# Swaps in a nanobody directed at an SCO4402 family protein

The target was an SCO4402 family protein from the Brucella/Ochrobactrum group.

Target sequence: MINNDLKYPSMREELLRSLLELSDPEYQRNKWLPENSSNGVPESNLDYSVHFLFDDTSLSTSPEKCIGWFLKDECEAKLVFEVSQRLSDIFMKYGTELEDRDYIQLPEWVDVVRKAKFAYDAIK

Starting nanobody sequence: QVQLVESGGGLVQPGGRLRLSCAASGFTLLFYIVQWYRQSPGTERELVAAISNVGDTTDYGDSVKGRFTISRDNAKTTVYLEMNSLKPEDTATYYCSASIRRRKYWGRGTQVTVSS

All structures and binding outcomes described here were computed predictions, not measurements.

## Round 1: I100F + R102P + R103A

The starting nanobody served as the first template, meaning the best design so far. In its CDR3, I100 packed against target V50 and T96, R102 formed a salt bridge with target D47, and R103 lay against target H51 while pairing with D55 and D56.

With I100F + R102P + R103A, predicted affinity fell sharply, and the template was kept. The variant could not be placed reliably on the target. Removing positive charges from an acidic surface was a plausible cause, although the bulkier ring or the rigid proline could also have distorted the loop.

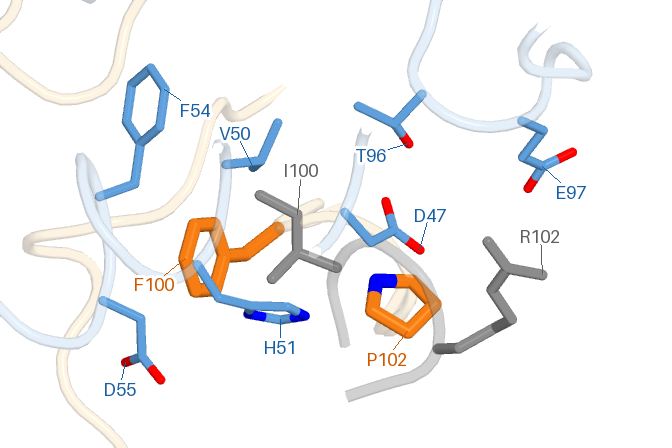
Binder swaps I100F and R102P near target D47, V50 and T96, with old side chains in gray, new ones in orange and target residues in blue. Throughout, dashed lines are the polar contacts of just the one model drawn; only those that persist from model to model count as bonds in the text.

## Round 2: F31Q + R103K

F31Q replaced a CDR1 ring that nestled among target F54, S88, F91 and M92, while R103K altered the CDR3 partner of target H51, D55 and D56.

The pair was predicted to be strongly deleterious and was dropped. No dependable pose emerged. Polar glutamine probably suited the largely hydrophobic patch poorly, and lysine kept arginine's charge without its flat, hydrogen-bonding head.

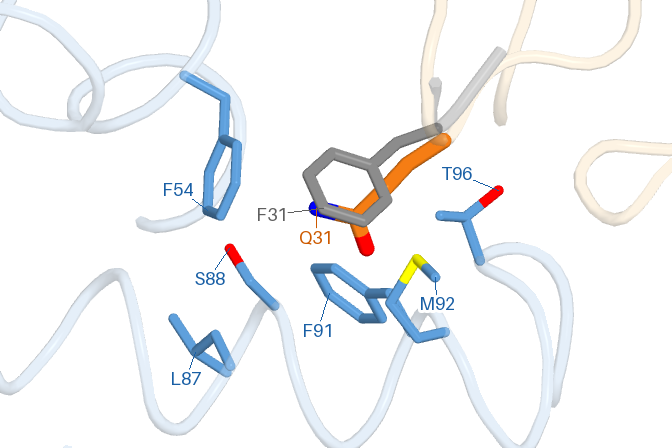
Binder swap F31Q, overlaid on the template's pose, with target F54, S88, F91 and M92.

## Round 3: F31E + Y32V + I100L

These swaps changed binder F31 on the hydrophobic patch, its neighbor Y32, which hydrogen-bonded to target D55, and binder I100, beside target V50 and T96.

The variant was predicted to bind far more weakly, so the template stood. Its placement was uncertain, but burying a charge at position 31 and losing the tyrosine hydroxyl were both likely liabilities.

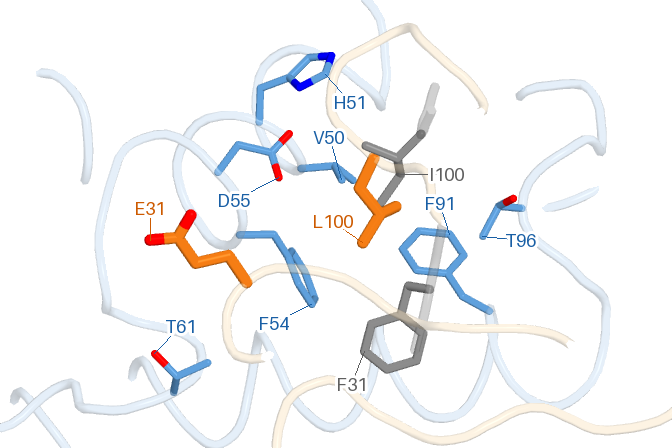
Binder swaps I100L and F31E with target V50, F54, F91 and T96.

## Round 4: F31P + R102F + R103Q

Proline replaced binder F31, the partner of target F54 and F91. Uncharged residues replaced binder R102 and R103, which had engaged target D47, D55 and D56.

Predicted affinity fell steeply, and no swap was retained. The model gave no trustworthy complex, perhaps because aromatic packing and charge pairing were removed together.

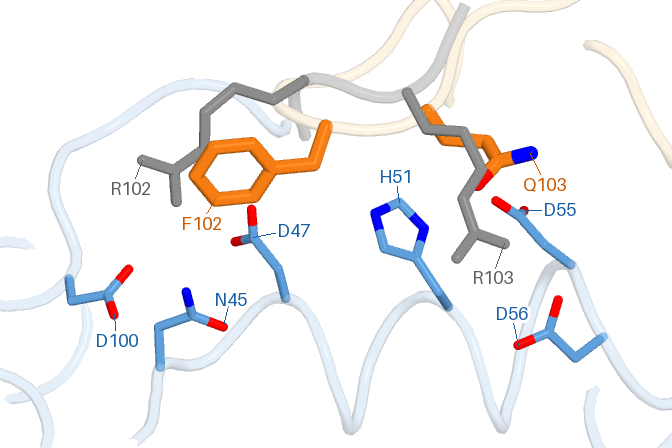
Binder swaps R102F and R103Q, overlaid on the template's pose, with target D47, H51, D55 and D56.

## Round 5: F31M + Y32D + R103K

This round altered binder F31 on the hydrophobic patch, along with binder Y32 and R103, which both reached target D55.

The combination was predicted to be highly deleterious and was set aside. No convincing pose was found. Methionine preserved hydrophobic character, but aspartate at position 32 may have been repelled by target D55.

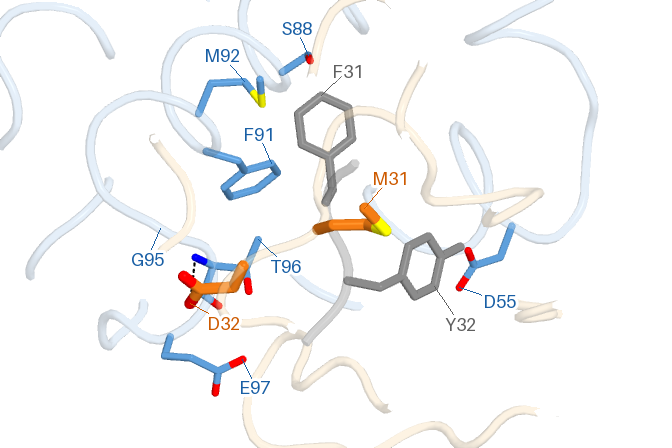
Binder swaps F31M and Y32D with target D55, F91 and M92.

## Round 6: I33T + R102K

I33T changed a CDR1 residue that rested against target E97, and R102K shortened the side chain paired with target D47.

Much weaker binding was predicted, leaving the template unchanged. Lysine might have reached D47 less well, but without a reliable pose the contacts could not explain so large a loss.

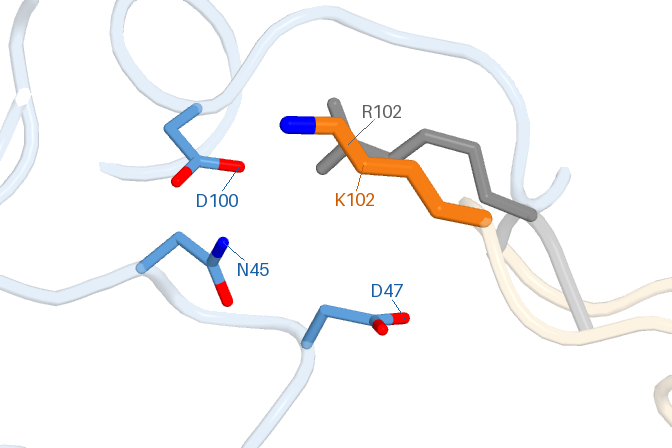
Binder swap R102K with target N45, D47 and D100.

## Round 7: T28I + N53Q + D56G

Binder T28 in CDR1 and binder D56 in CDR2 had no consistent target contact. N53, also in CDR2, only grazed target F91, G95 and T96.

With T28I + N53Q + D56G, predicted affinity rose sharply, and the variant became the template. I28 packed against target T61. Q53 lay against target T96 and hydrogen-bonded to its backbone and side chain, while G56 stayed out of contact. Binder V2 and G26 gained backbone hydrogen bonds to target D55 and T61, respectively. Meanwhile, binder I33 left target E97, and binder I100 and R101 left target V50.

Glutamine's extra reach and isoleucine's larger nonpolar surface probably helped, as might the removal of a negative charge near an acidic target. No swap was tested alone.

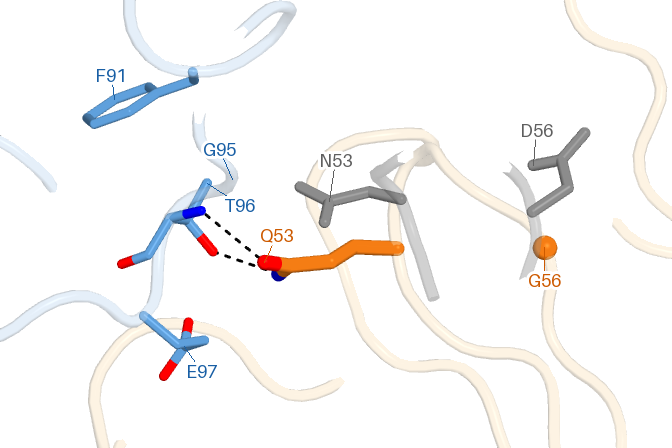
Binder swaps N53Q and D56G with target F91, G95, T96 and E97.

## Round 8: L30I + I100L

Each swap exchanged a binder side chain for its isomer. L30 in CDR1 had touched target M92, and I100 had touched target T96.

The variant was predicted to bind much more weakly and was discarded. I30 still met M92, while L100 kept T96 and added packing and a backbone hydrogen bond to target H51. Binder Q53 gained a hydrogen bond to target E97. However, the backbone bonds of binder V2 and G26 disappeared, as did the packing of binder F27 against target F54. Altered branching may have shifted the nanobody, trading local gains for losses elsewhere.

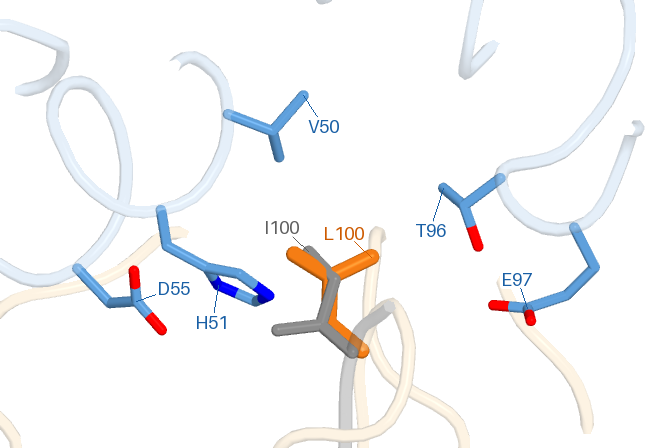
Binder swap I100L with target V50, H51 and T96.

## Round 9: G26T + R103Y

G26T changed a CDR1 glycine whose backbone bonded to target T61. R103Y replaced the arginine that, in this template, lay against target H51 and paired with target D56.

Predicted affinity dropped heavily, and the template stayed. The complex could not be modelled with confidence. Tyrosine could not supply the salt bridge, and threonine may have disfavored a backbone shape open to glycine.

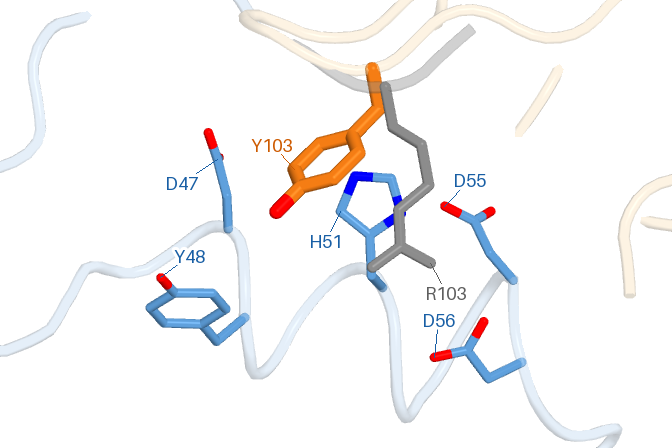
Binder swap R103Y with target H51, D55 and D56.

## Round 10: I33T + S99T

Threonine replaced binder I33 in CDR1 and S99 in CDR3, neither of which touched the target consistently in this template.

The pair was predicted to be beneficial and was carried forward. Neither threonine made a lasting contact, but packing appeared between binder I28 and target F54, binder Q53 and target E97, and binder I100 and target V50. This suggested an indirect effect on loop shape. I33T had also featured in round 6, so that loss may have reflected R102K or the different template.

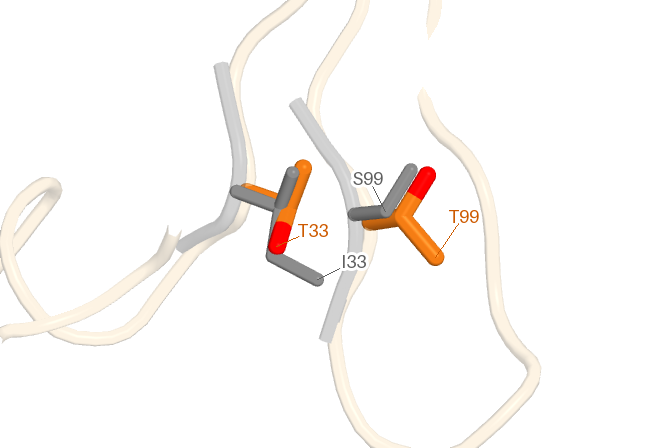
Binder swaps I33T and S99T, with no target residue near enough to be drawn.

## Round 11: F31Q + I100N

Amide side chains replaced binder F31 and I100. F31 occupied the hydrophobic patch and also met target T96 through packing and a backbone hydrogen bond, while I100 touched target V50 and T96.

A large fall in predicted affinity left the template in place. No credible pose was obtained, consistent with a need for nonpolar packing at one or both positions.

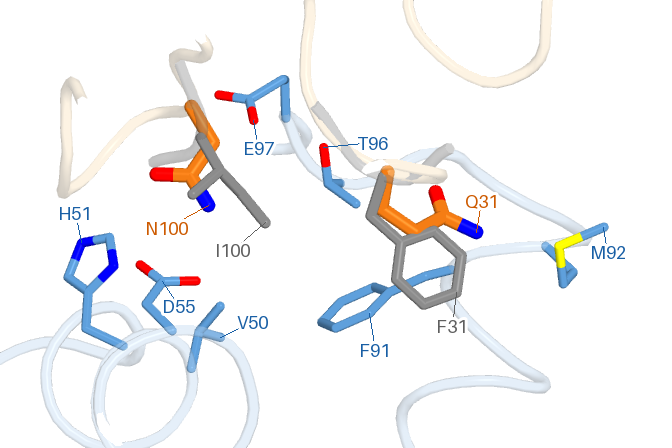
Binder swaps F31Q and I100N, overlaid on the template's pose, with target V50, F91, M92 and T96.

## Round 12: L30I + V34M + K104Q

Of the binder residues swapped here, L30 touched target M92, whereas V34 in CDR1 and K104 in CDR3 had no regular target partner.

This variant was predicted to bind more weakly and was not adopted. I30 retained M92, and M34 and Q104 made no stable contact. Backbone bonds from binder Q1 to target D56 and from binder G26 to target T61 were lost, along with binder F27's packing on target F54. Position 34 usually points into the nanobody core, so methionine may have displaced CDR1.

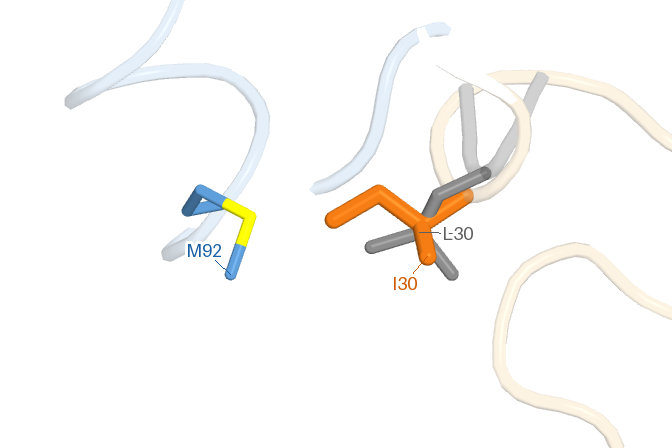
Binder swap L30I with target M92.

## Round 13: L30I + V34M

The same CDR1 swaps were made with binder K104 left intact. As before, L30 had contacted target M92 and V34 had no steady partner.

Predicted affinity fell markedly, and the template was again kept. I30 stayed on M92, M34 remained off the interface, and the same contacts vanished as in round 12. Because this fall was larger, K104Q appeared to soften the penalty, although the contacts did not show how.

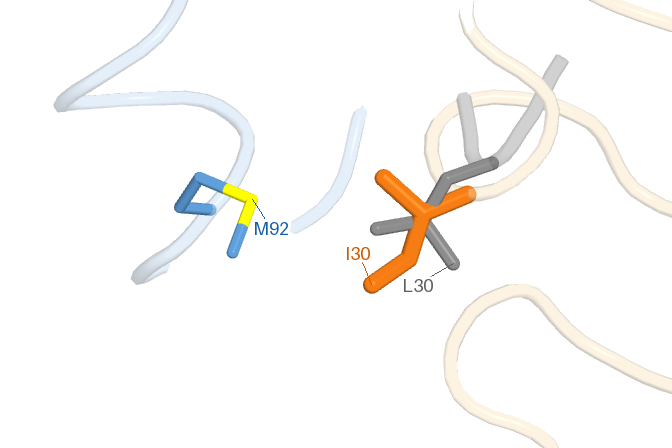
Binder swap L30I beside target M92.

## Round 14: F31L + I100T + R103S

Smaller residues replaced binder F31 on the hydrophobic patch, binder I100 on target V50 and T96, and binder R103 on target H51 and D56.

The set was predicted to be severely deleterious and was rejected. Its binding geometry remained unresolved. Reduced nonpolar surface and a missing salt bridge could each have contributed.

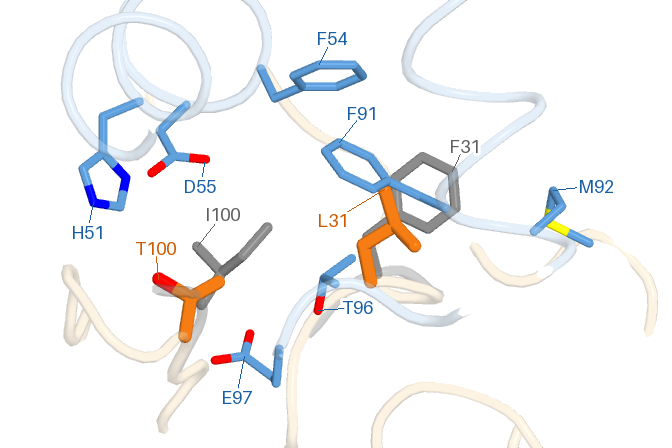
Binder swaps F31L and I100T, overlaid on the template's pose, with target F54, F91, M92 and T96.

## Round 15: L30I + F31L

These adjacent CDR1 swaps affected residues that shared target M92, with F31 also touching target F54, S88, F91 and T96.

The variant was predicted to bind far more weakly and went no further. I30 kept M92. L31 kept F54 and M92 but lost S88, F91 and T96, including the backbone hydrogen bond. Binder Q1 and V2 lost their backbone bonds, and binder F27 left target F54. Leucine seemed too small to cover the patch, although its effect was not separated from that of L30I.

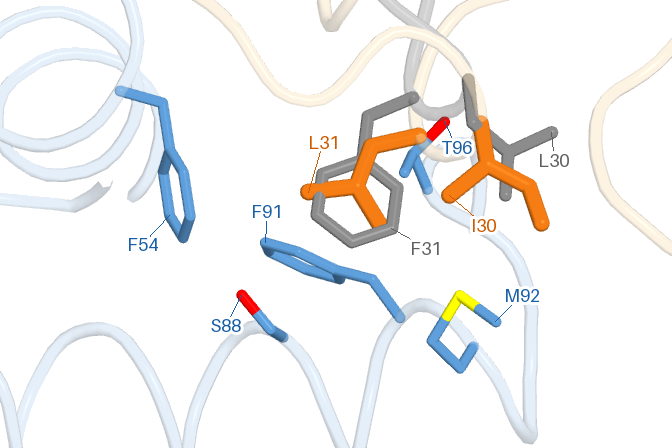
Binder swaps F31L and L30I with target F54, S88, F91, M92 and T96.

## Round 16: F27L + Y32K + I100T

Before these swaps, F27 in CDR1 lay against target F54, D55 and T57. Binder Y32 packed against and hydrogen-bonded to target D55, and binder I100 met target V50 and T96.

Predicted affinity fell greatly, so the template was retained. No pose was well supported. Lysine's charge might have suited D55, but apparently did not offset the loss of aromatic and aliphatic packing.

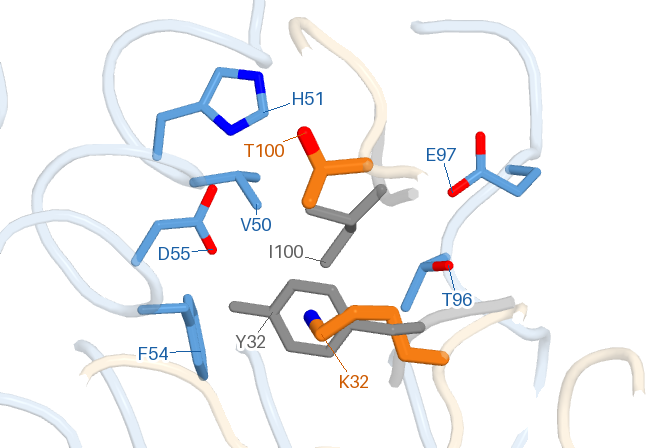
Binder swaps I100T and Y32K, overlaid on the template's pose, with target V50, F54, D55 and T96.

## Round 17: L30I + S52R + K104Q

L30I, at the contact with target M92, was combined with swaps at S52 in CDR2 and K104 in CDR3, neither of which had a persistent target contact.

The variant was predicted to bind more tightly and became the template. I30 still touched M92, while R52 and Q104 found no lasting partner. Binder Q53 gained packing on target T96, although the backbone bonds of binder Q1, V2 and G26 were lost. The contacts explained the gain poorly. R52 might have added long-range attraction to the acidic target, and K104Q had looked helpful earlier. L30I was evidently tolerable here, so the earlier losses could not be assigned to it alone.

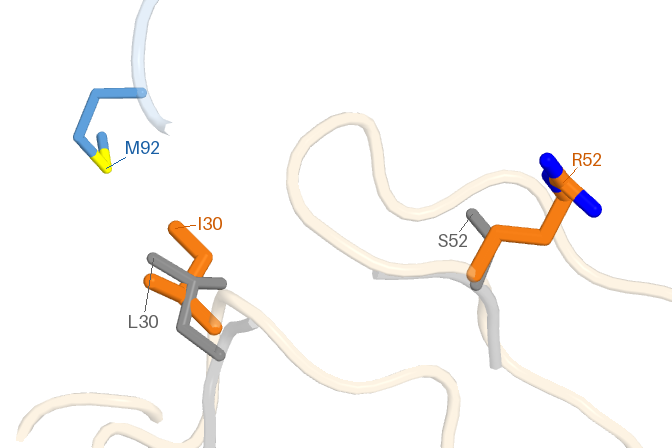
Binder swaps L30I and S52R with target M92.

## T28I + L30I + I33T + S52R + N53Q + D56G + S99T + K104Q

The best design overall carried the swaps from rounds 7, 10 and 17 and was predicted to bind far more tightly than the starting nanobody, with a confidently modelled interface.

Final sequence: QVQLVESGGGLVQPGGRLRLSCAASGFILIFYTVQWYRQSPGTERELVAAIRQVGGTTDYGDSVKGRFTISRDNAKTTVYLEMNSLKPEDTATYYCSATIRRRQYWGRGTQVTVSS

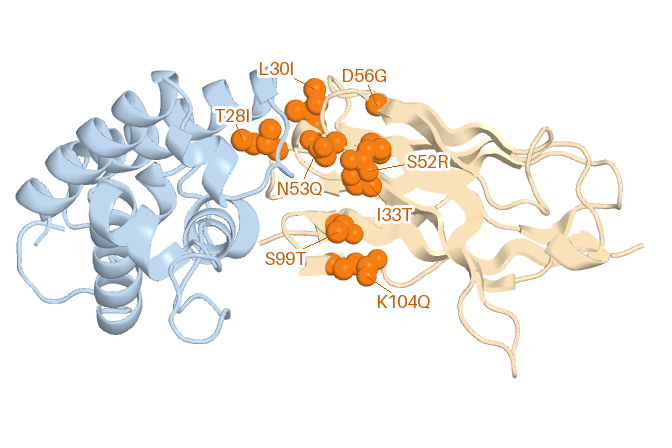
The whole final complex, with the target in pale blue, the binder in pale orange and side chains that differ from the start as orange spheres.

The predictions favored a binder that combined nonpolar packing with positive charge. Binder F31 covered target F54, S88, F91, M92 and T96 with an aromatic side chain. Aliphatic residues extended this surface: binder I28 on target F54 and T61, binder I30 on target M92, and binder I100 on target V50 and T96.

The acidic part of the site was matched by CDR3 arginines. R101, which was never swapped, paired with target D47 and D100, R102 with target D47, and R103 with target D56. Binder Y32 and Y105 hydrogen-bonded to target D55, while the long amide of binder Q53 engaged the target's G95–E97 loop.

The predictions disfavored every variant that replaced binder F31, Y32, I100, R102 or R103, even conservatively, although those swaps always came in combination. They favored keeping this aromatic, aliphatic and cationic core intact and making changes around its edges.